# Shaping a nanobody against a Synechococcus DUF3368 protein

The starting design is a 114-residue nanobody that settles into no reliable position on its target, a DUF3368 domain-containing protein from an unclassified Synechococcus. The target sequence may be just one domain of that protein.

Target: MPVMIDYDKLHGKLSMSKLLSIEPAPLRKLLKAGLRRGASPQELNVVIVDQFKWSPDSEEARRLLGHLKDIGWLVFEQERWKTHF

Starting nanobody: QVQLVESGGGLVQVGGSLRLSCVVSGSIPSAYIMGWYRQAPGKRREMVADITSDGYTYYAGSVKGRFTISRDNAKKTSYLQMNNVKPEDTGVYYCRLYSRDTYWGQGTQVTVSS

Co-folded model of the target and the binder:
């Protein structure tokens, strides 16, 4: 089944409660990978391929990561992607 | 605190071109996505195109190859260039800004006539 993201719902302040209930499940996995020490670019790409079934270079992956970065939920710092509340 | 104002809507002939603009004002965040959506009578509002702060674009399949989204960050403006318009492109076009918050414009009517 292809992963479908409802981008209209991806806004506002992120919290642990929102993260644990966010749909779809691959998106929760992606945001969880950025917790604590965060995810290297390779680790994040593995999540994209394994959970979303997308190439990391696909339009879908670029749109999602760009969106999450622009709303401040995902931040690249110290060579790792980190999920920010 | 963030206001979006669309302009450029109007009547356009089938196969013609029209350029929509969205001017952003107020307390604008440092990173944001600009999007264009449309709503035809009796239909749900649908995404047309969006563009990230890094410049990556995404288009709905129905407009890919005909419409181009762009942004001028210095002018705080997003553009939707609509080429080779079809009757199904008729509707109210809204710009949207995504950041930690999301904001909508009031909409501008586009009517494609034969």
């Amino acid at each position: 089944m292809p992963v479908m993201i409802d981008y209209d719902k991806l806004h506002g302040k992120l919290s642990m409660s929102k993260l644990l209930s966010i749909e779809p499940a691959p998106l929760r996995k992606l945001l969880k990978a950025g917790l604590r020490r965060g995810a290297s670019p390779q680790e994040l790409n593995v999540v994209i391929v394994d959970q979303f079934k997308w190439s990391p270079d696909s339009e879908e992956a670029r749109r999602l990561l760009g969106h999450l970065k622009d709303i401040g939920w995902l931040v690249f710092e110290q060579e790792r992607w980190k999920t920010h509340f | 605190q963030v206001q979006l104002v669309e302009s450029g809507g109007g009547l356009v002939q089938v196969g013609g071109s029209l350029r929509l603009s969205c001017v952003v004002s107020g307390s604008i965040p440092s990173a944001y996505i600009m999007g264009w959506y449309r709503q035809a009578p009796g239909k749900r509002r649908e995404m047309v195109a969006d563009i990230t702060s890094d410049g990556y674009t995404y288009y709905a399949g129905s407009v890919k190859g005909r419409f181009t989204i762009s942004r001028d960050n210095a002018k705080k403006t997003s553009y939707l260039q609509m080429n080779n318009v079809k009757p199904e492109d008729t509707g109210v076009y809204y710009c949207r800004l995504y950041s930690r918050d999301t904001y909508w414009g009031q909409g501008t009517q586009v009517t494609v006539s034969s």

All structures here are computed, and each outcome reflects how a structure predictor scores the interface, with nothing measured. Each candidate makes one swap in the best design so far. Residues are numbered sequentially along each chain, without an antibody numbering scheme.

## The CDR2 and CDR3 loops

Q: Arg100, in the nanobody's CDR3, has no established target partner. What does Arg100Asn do?

A: Computed binding goes down. The swap trades a long, positive side chain for a short, neutral one, and the pose remains uncertain.

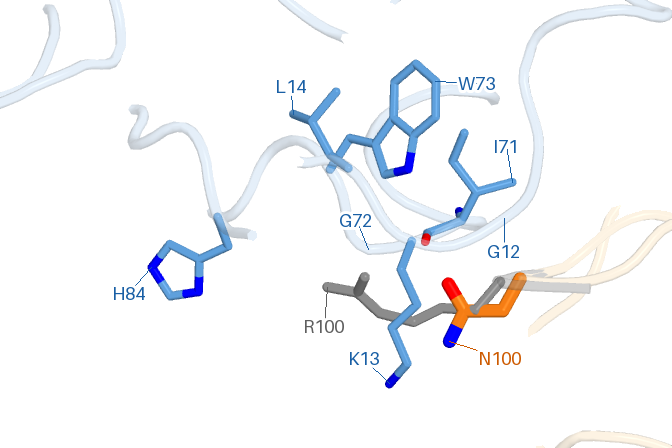
Arg100Asn near target Gly12, Lys13 and Trp73, with the old side chain gray, the new one orange and target residues blue. In every panel, a dashed line is a polar contact in that particular model; the discussion ignores those that don't recur across predictions.

Q: The contacts of Tyr58 in CDR2 are also unresolved. How does Tyr58Lys fare?

A: It is inferior by the score. A flexible, charged chain replaces the ring, but no dependable pose shows why that matters.

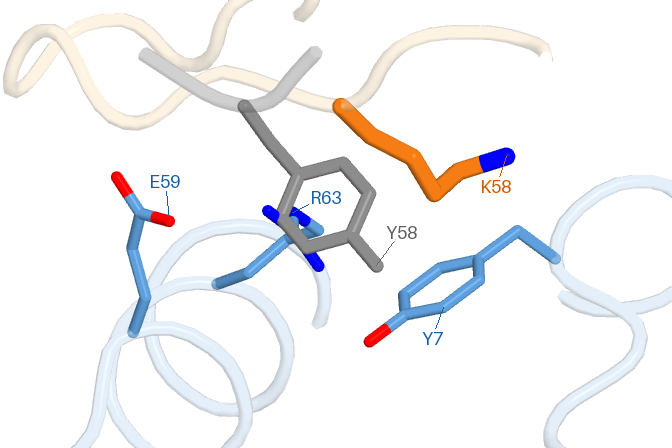
Tyr58Lys with target Tyr7, Glu59 and Arg63.

Q: What about Arg100Tyr, which puts an aromatic ring in place of that unplaced arginine?

A: This candidate is predicted to bind worse. Like asparagine, tyrosine removes the positive charge and leaves the nanobody unsettled.

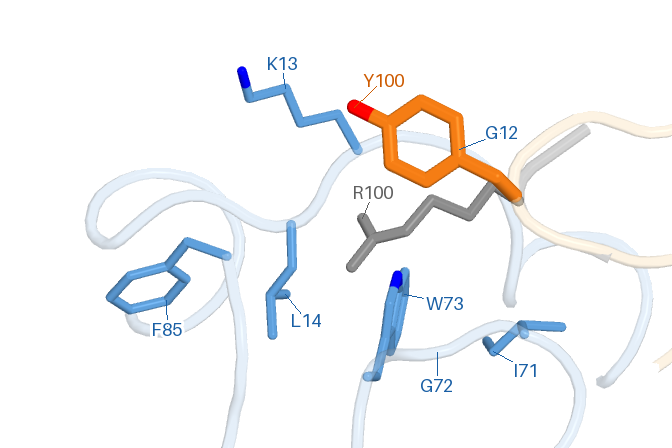
Arg100Tyr with target Gly12, Lys13, Trp73 and Phe85.

Q: Tyr56 in CDR2 has no defined contact. What happens with Tyr56Glu?

A: Predicted binding falls. The placement is still too uncertain to blame either the lost ring or the added negative charge.

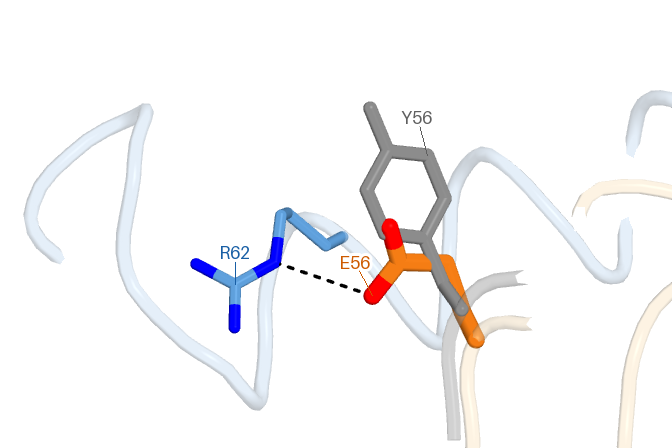
Tyr56Glu with target Arg62.

Q: Ser99 in CDR3 is small and has no known partner. How does Ser99Trp compare?

A: The score ranks it lower. Tryptophan offers much more surface for packing, yet no trustworthy interface emerges.

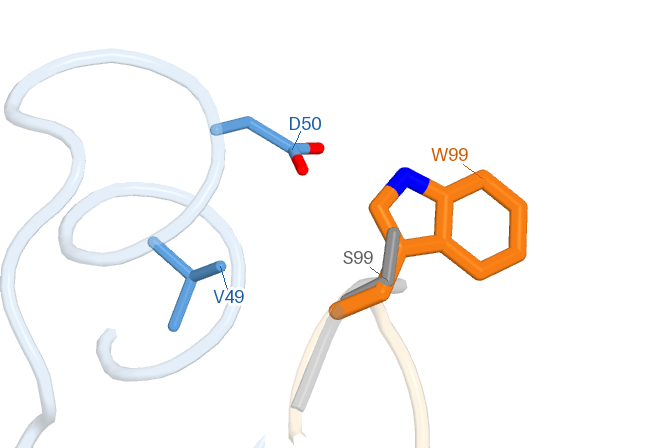
Ser99Trp with target Val49 and Asp50, the old binder laid onto the new pose.

Q: What Arg96 touches from the base of CDR3 is unclear. What comes of Arg96Ile?

A: Modelled binding weakens. Isoleucine gives up arginine's charge and hydrogen bond donors, though the unresolved pose cannot tie the drop to a contact.

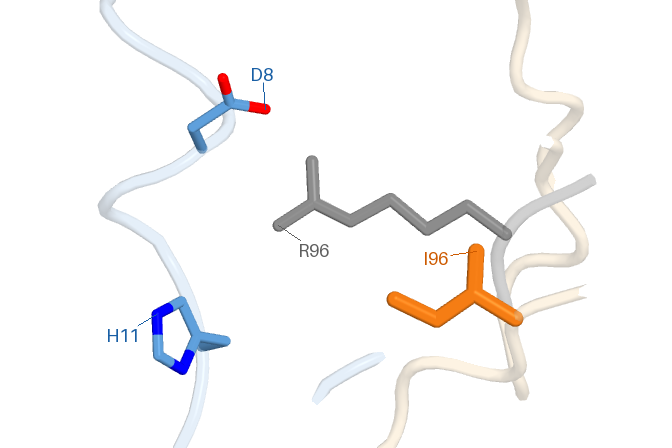
Arg96Ile with target Asp8 and His11.

Q: With Ser99 still lacking a clear partner, what does Ser99Ala do?

A: It too is predicted to bind worse. Only a hydroxyl is removed, which hints that the group is useful, but the pose stays doubtful.

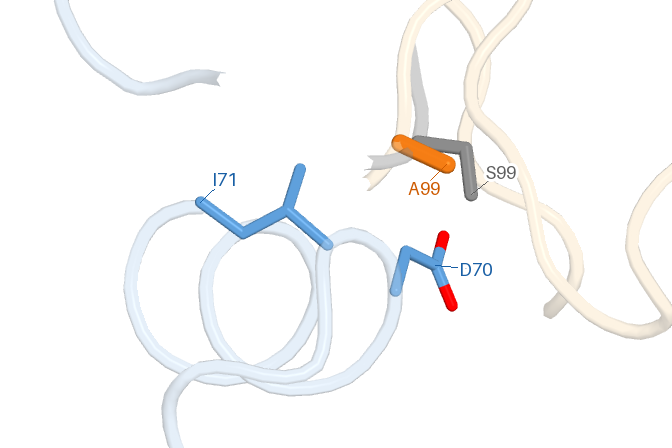
Ser99Ala with target Asp70 and Ile71.

## Position 34 in CDR1

Q: Met34 has no identifiable target contact. What is the effect of Met34Ile?

A: Computed binding goes up, and this becomes the best design so far. The nanobody now adopts a pose whose contacts can be read, although Ile34 makes no consistent contact itself. This position usually points into a nanobody's core, so a stiffer, branched side chain may help by steadying the loops.

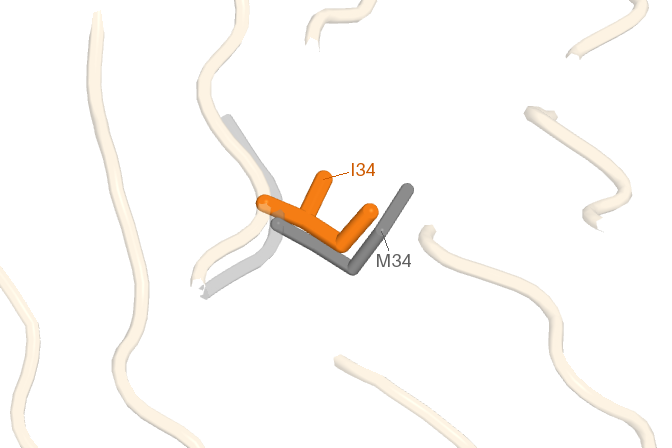
Met34Ile, with no target residue close enough to be drawn.

## Along CDR3

Q: In the Ile34 design, Ser99 brushes the target's His11, Gly12, Asp70 and Ile71. How does Ser99Gly fare?

A: It is far inferior by the score, and the pose becomes unreliable. Such light contacts hardly explain the loss. Glycine may leave the loop too flexible.

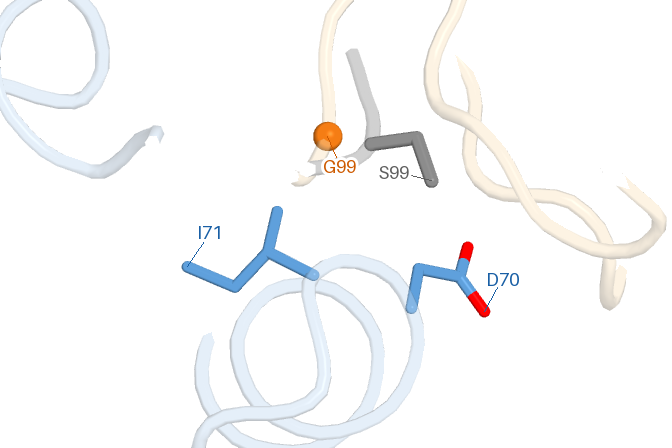
Ser99Gly with target Asp70 and Ile71.

Q: Arg96 forms a salt bridge with the target's Asp8 and a hydrogen bond to its backbone. What happens with Arg96Leu?

A: Predicted binding drops sharply, and the nanobody no longer has a clear placement. Leucine can make neither interaction, and nor could the earlier isoleucine. The pairing with target Asp8 probably serves as an anchor.

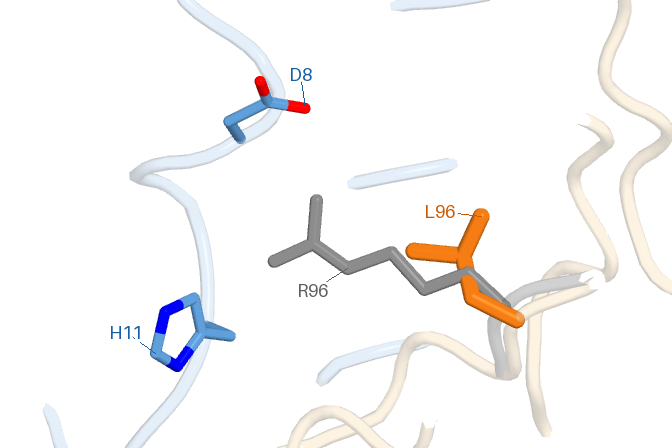
Arg96Leu with target Asp8 and His11, the variant laid onto the earlier design's pose.

Q: Tyr98 hydrogen bonds to the target's Asp8 and rests against its His67. What does Tyr98Trp do?

A: The candidate is predicted to bind far better, and Trp98 is carried forward with Ile34. It hydrogen bonds to the backbone of target Leu10 and packs against target His11 and His67. The larger ring system likely fills the space between the target's loop and helix better while still offering a hydrogen bond donor.

Other contacts shift too. The nanobody's Asp50 gains a hydrogen bond to target His67, and its Ser99 gains one to the backbone of target Asp70. Its Arg100 also comes close to the like-charged target Lys13.

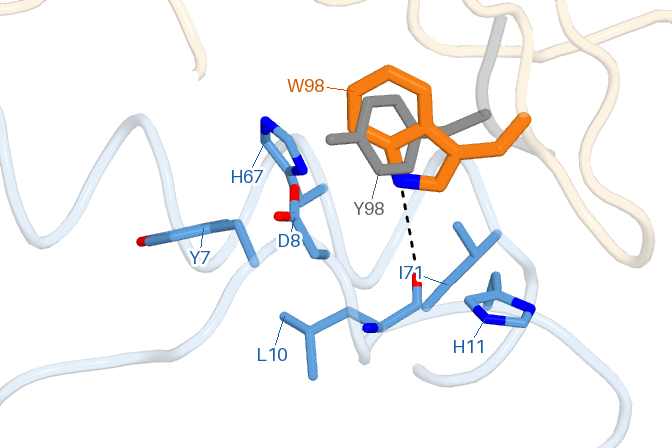
Tyr98Trp with target Asp8, Leu10, His11 and His67.

Q: Ser99 now hydrogen bonds to the backbone of target Asp70. How does Ser99Val compare?

A: Computed binding goes down a long way, despite new contacts. Val99 makes a backbone-to-backbone hydrogen bond with target Ile71, Trp98 packs against that same residue, and the nanobody's Asp101 hydrogen bonds to target His11.

Arg100 leaves target Lys13, while the hydrogen bonds from binder Asp50 to target His67 and from Trp98 to target Leu10 disappear. The loop seems to have shifted. With tryptophan, alanine and glycine also ranking lower, serine's mix of small size and polarity appears to suit this spot.

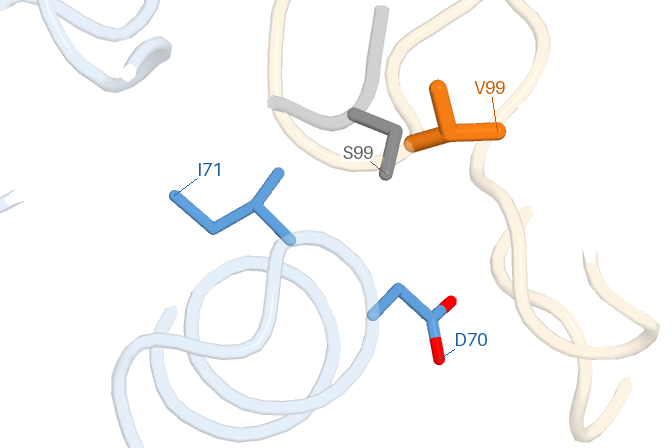
Ser99Val with target Asp70 and Ile71.

Q: Arg100 shares a backbone hydrogen bond with target Gly12 and lies against target Lys13, despite their matching charges. What comes of Arg100Pro?

A: It is predicted to bind much worse, with no dependable pose left. Proline lacks a backbone NH and restricts the loop's shape, either of which could upset the pairing with target Gly12.

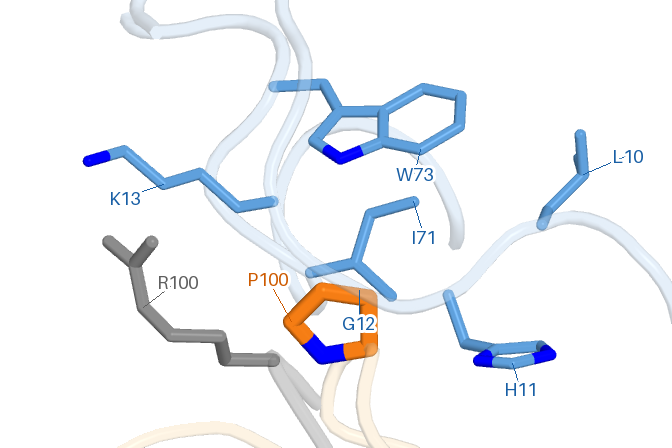
Arg100Pro with target Gly12, Lys13 and Trp73, the variant laid onto the earlier design's pose.

Q: What about Arg100Phe, which keeps an ordinary backbone beside target Gly12 and removes the charge next to target Lys13?

A: This is also far inferior by the score, and the pose again becomes uncertain. Proline's unusual backbone therefore cannot be the whole story. Every replacement tried here ranks lower, suggesting that arginine's reach or charge matters more than any nearby repulsion.

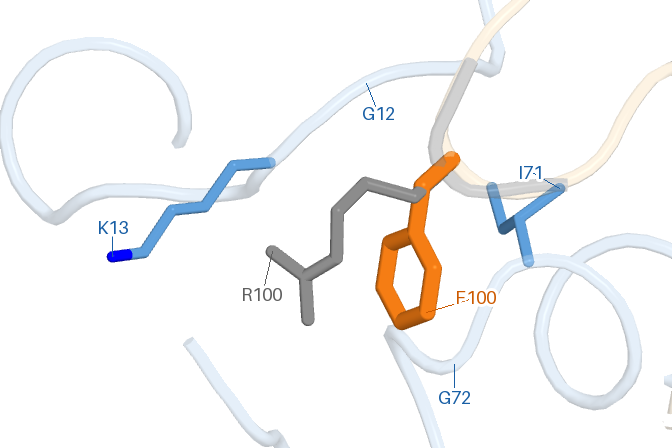
Arg100Phe with target Gly12, Lys13 and Ile71, the variant laid onto the earlier design's pose.

## Around the target's helix and His11

Q: Thr52 in CDR2 sits against Gly66 in a target helix. What does Thr52Tyr do?

A: Modelled binding goes down. Tyr52 hydrogen bonds to target Arg63 and packs against that residue, Gly66 and His67, while the nanobody's Tyr56 also meets target Arg63.

However, binder Asp54 loses its salt bridge to target Lys69, binder Asp50 its hydrogen bond to target His67, and Trp98 its bond to target Leu10. A glycine lets a partner approach the helix closely, so the bulky ring may push the neighbors out of place.

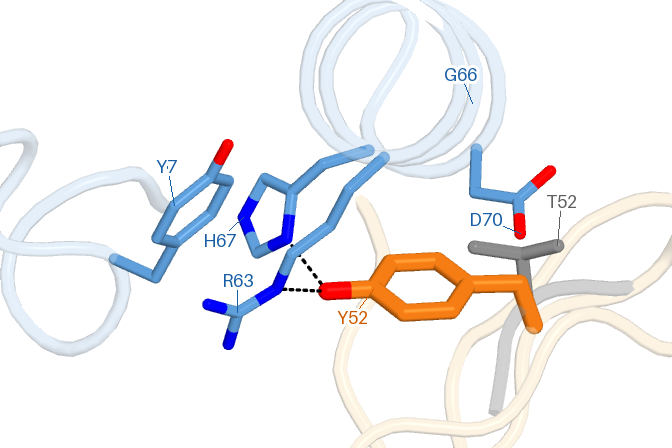
Thr52Tyr with target Arg63, Gly66 and His67.

Q: Ile33 in CDR1 packs against the target's His67 and Asp70. How does Ile33Val fare?

A: It is superior by the score and joins Ile34 and Trp98 in the best design so far. Valine keeps the same partners with one carbon fewer, perhaps allowing a more comfortable fit.

Arg100 gains a hydrogen bond to the backbone of target Phe85, and its close charge pairing with target Lys13 ends. Ser99 loses its bond to target Asp70, so that bond alone is unlikely to explain the preference for serine.

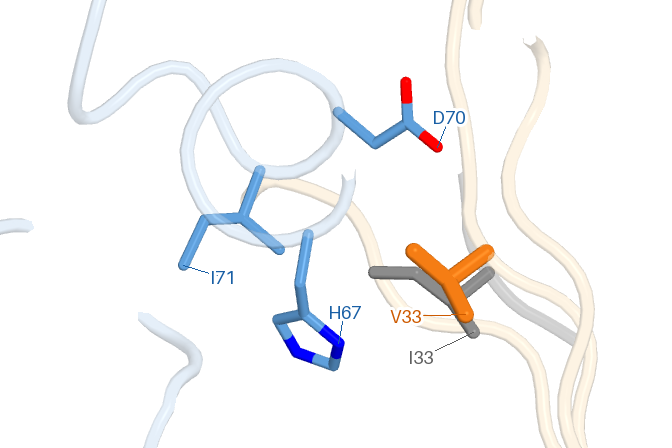
Ile33Val with target His67, Asp70 and Ile71.

Q: Thr102 in CDR3 leans on target His11. What happens with Thr102Val?

A: Computed binding is essentially unchanged, and threonine stays. The similarly shaped valine still packs against target His11, and the nanobody's Tyr37 picks up packing against target Asp8. Shape probably matters more here than the hydroxyl.

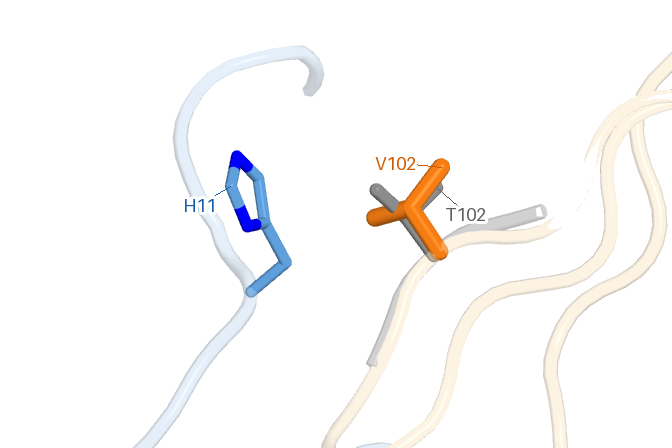
Thr102Val with target His11.

## What this target wants

The best design overall carries Met34Ile, Tyr98Trp and Ile33Val. It is predicted to bind far better than the start, with a moderately confident interface.

Final nanobody: QVQLVESGGGLVQVGGSLRLSCVVSGSIPSAYVIGWYRQAPGKRREMVADITSDGYTYYAGSVKGRFTISRDNAKKTSYLQMNNVKPEDTGVYYCRLWSRDTYWGQGTQVTVSS

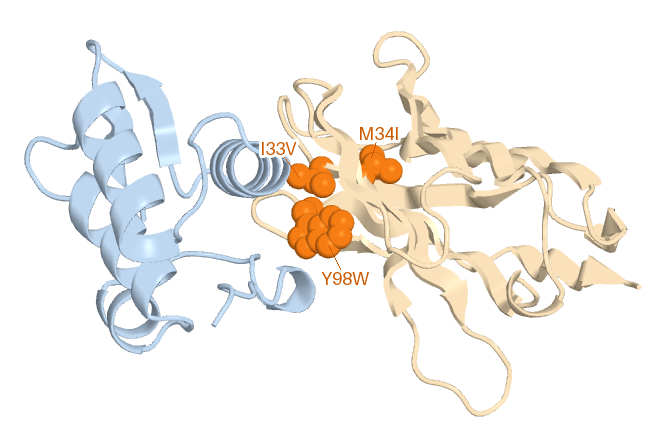
The final complex, with the target pale blue, the nanobody pale orange and the side chains that differ from the start as orange spheres.

The predictions favor a CDR3 anchored by arginines and a large aromatic ring. Arg96 pairs with target Asp8, which also accepts a hydrogen bond from framework Tyr37. Trp98 packs against target His67 and, in the final model, hydrogen bonds to the backbone of target Tyr7. Arg100 bonds to the backbones of target Gly12 and Phe85. Position 99 does best as serine, while 102 accepts threonine or valine against target His11.

Against the target's helix, the models prefer compact side chains: Val33 on His67 and Asp70, and Thr52 on Gly66. Behind them, isoleucine is favored at 34, apparently as indirect support. The nanobody's Ala31 and Ser53 also meet target Asp70, and its Tyr56 and Tyr58 cover target Arg62, Glu59 and Arg63. Salt bridges join binder Asp50, Asp54 and Lys64 to target Arg63, Lys69 and Glu59 respectively, though no swap tests these pairs.

The predictions argue against hydrophobic replacements for Arg96, giving up Ser99 or Arg100, and a bulky ring at 52. More tentatively, they disfavor charged replacements for the CDR2 tyrosines. Extra contacts at one position are not enough if the rest of the interface slips to make room.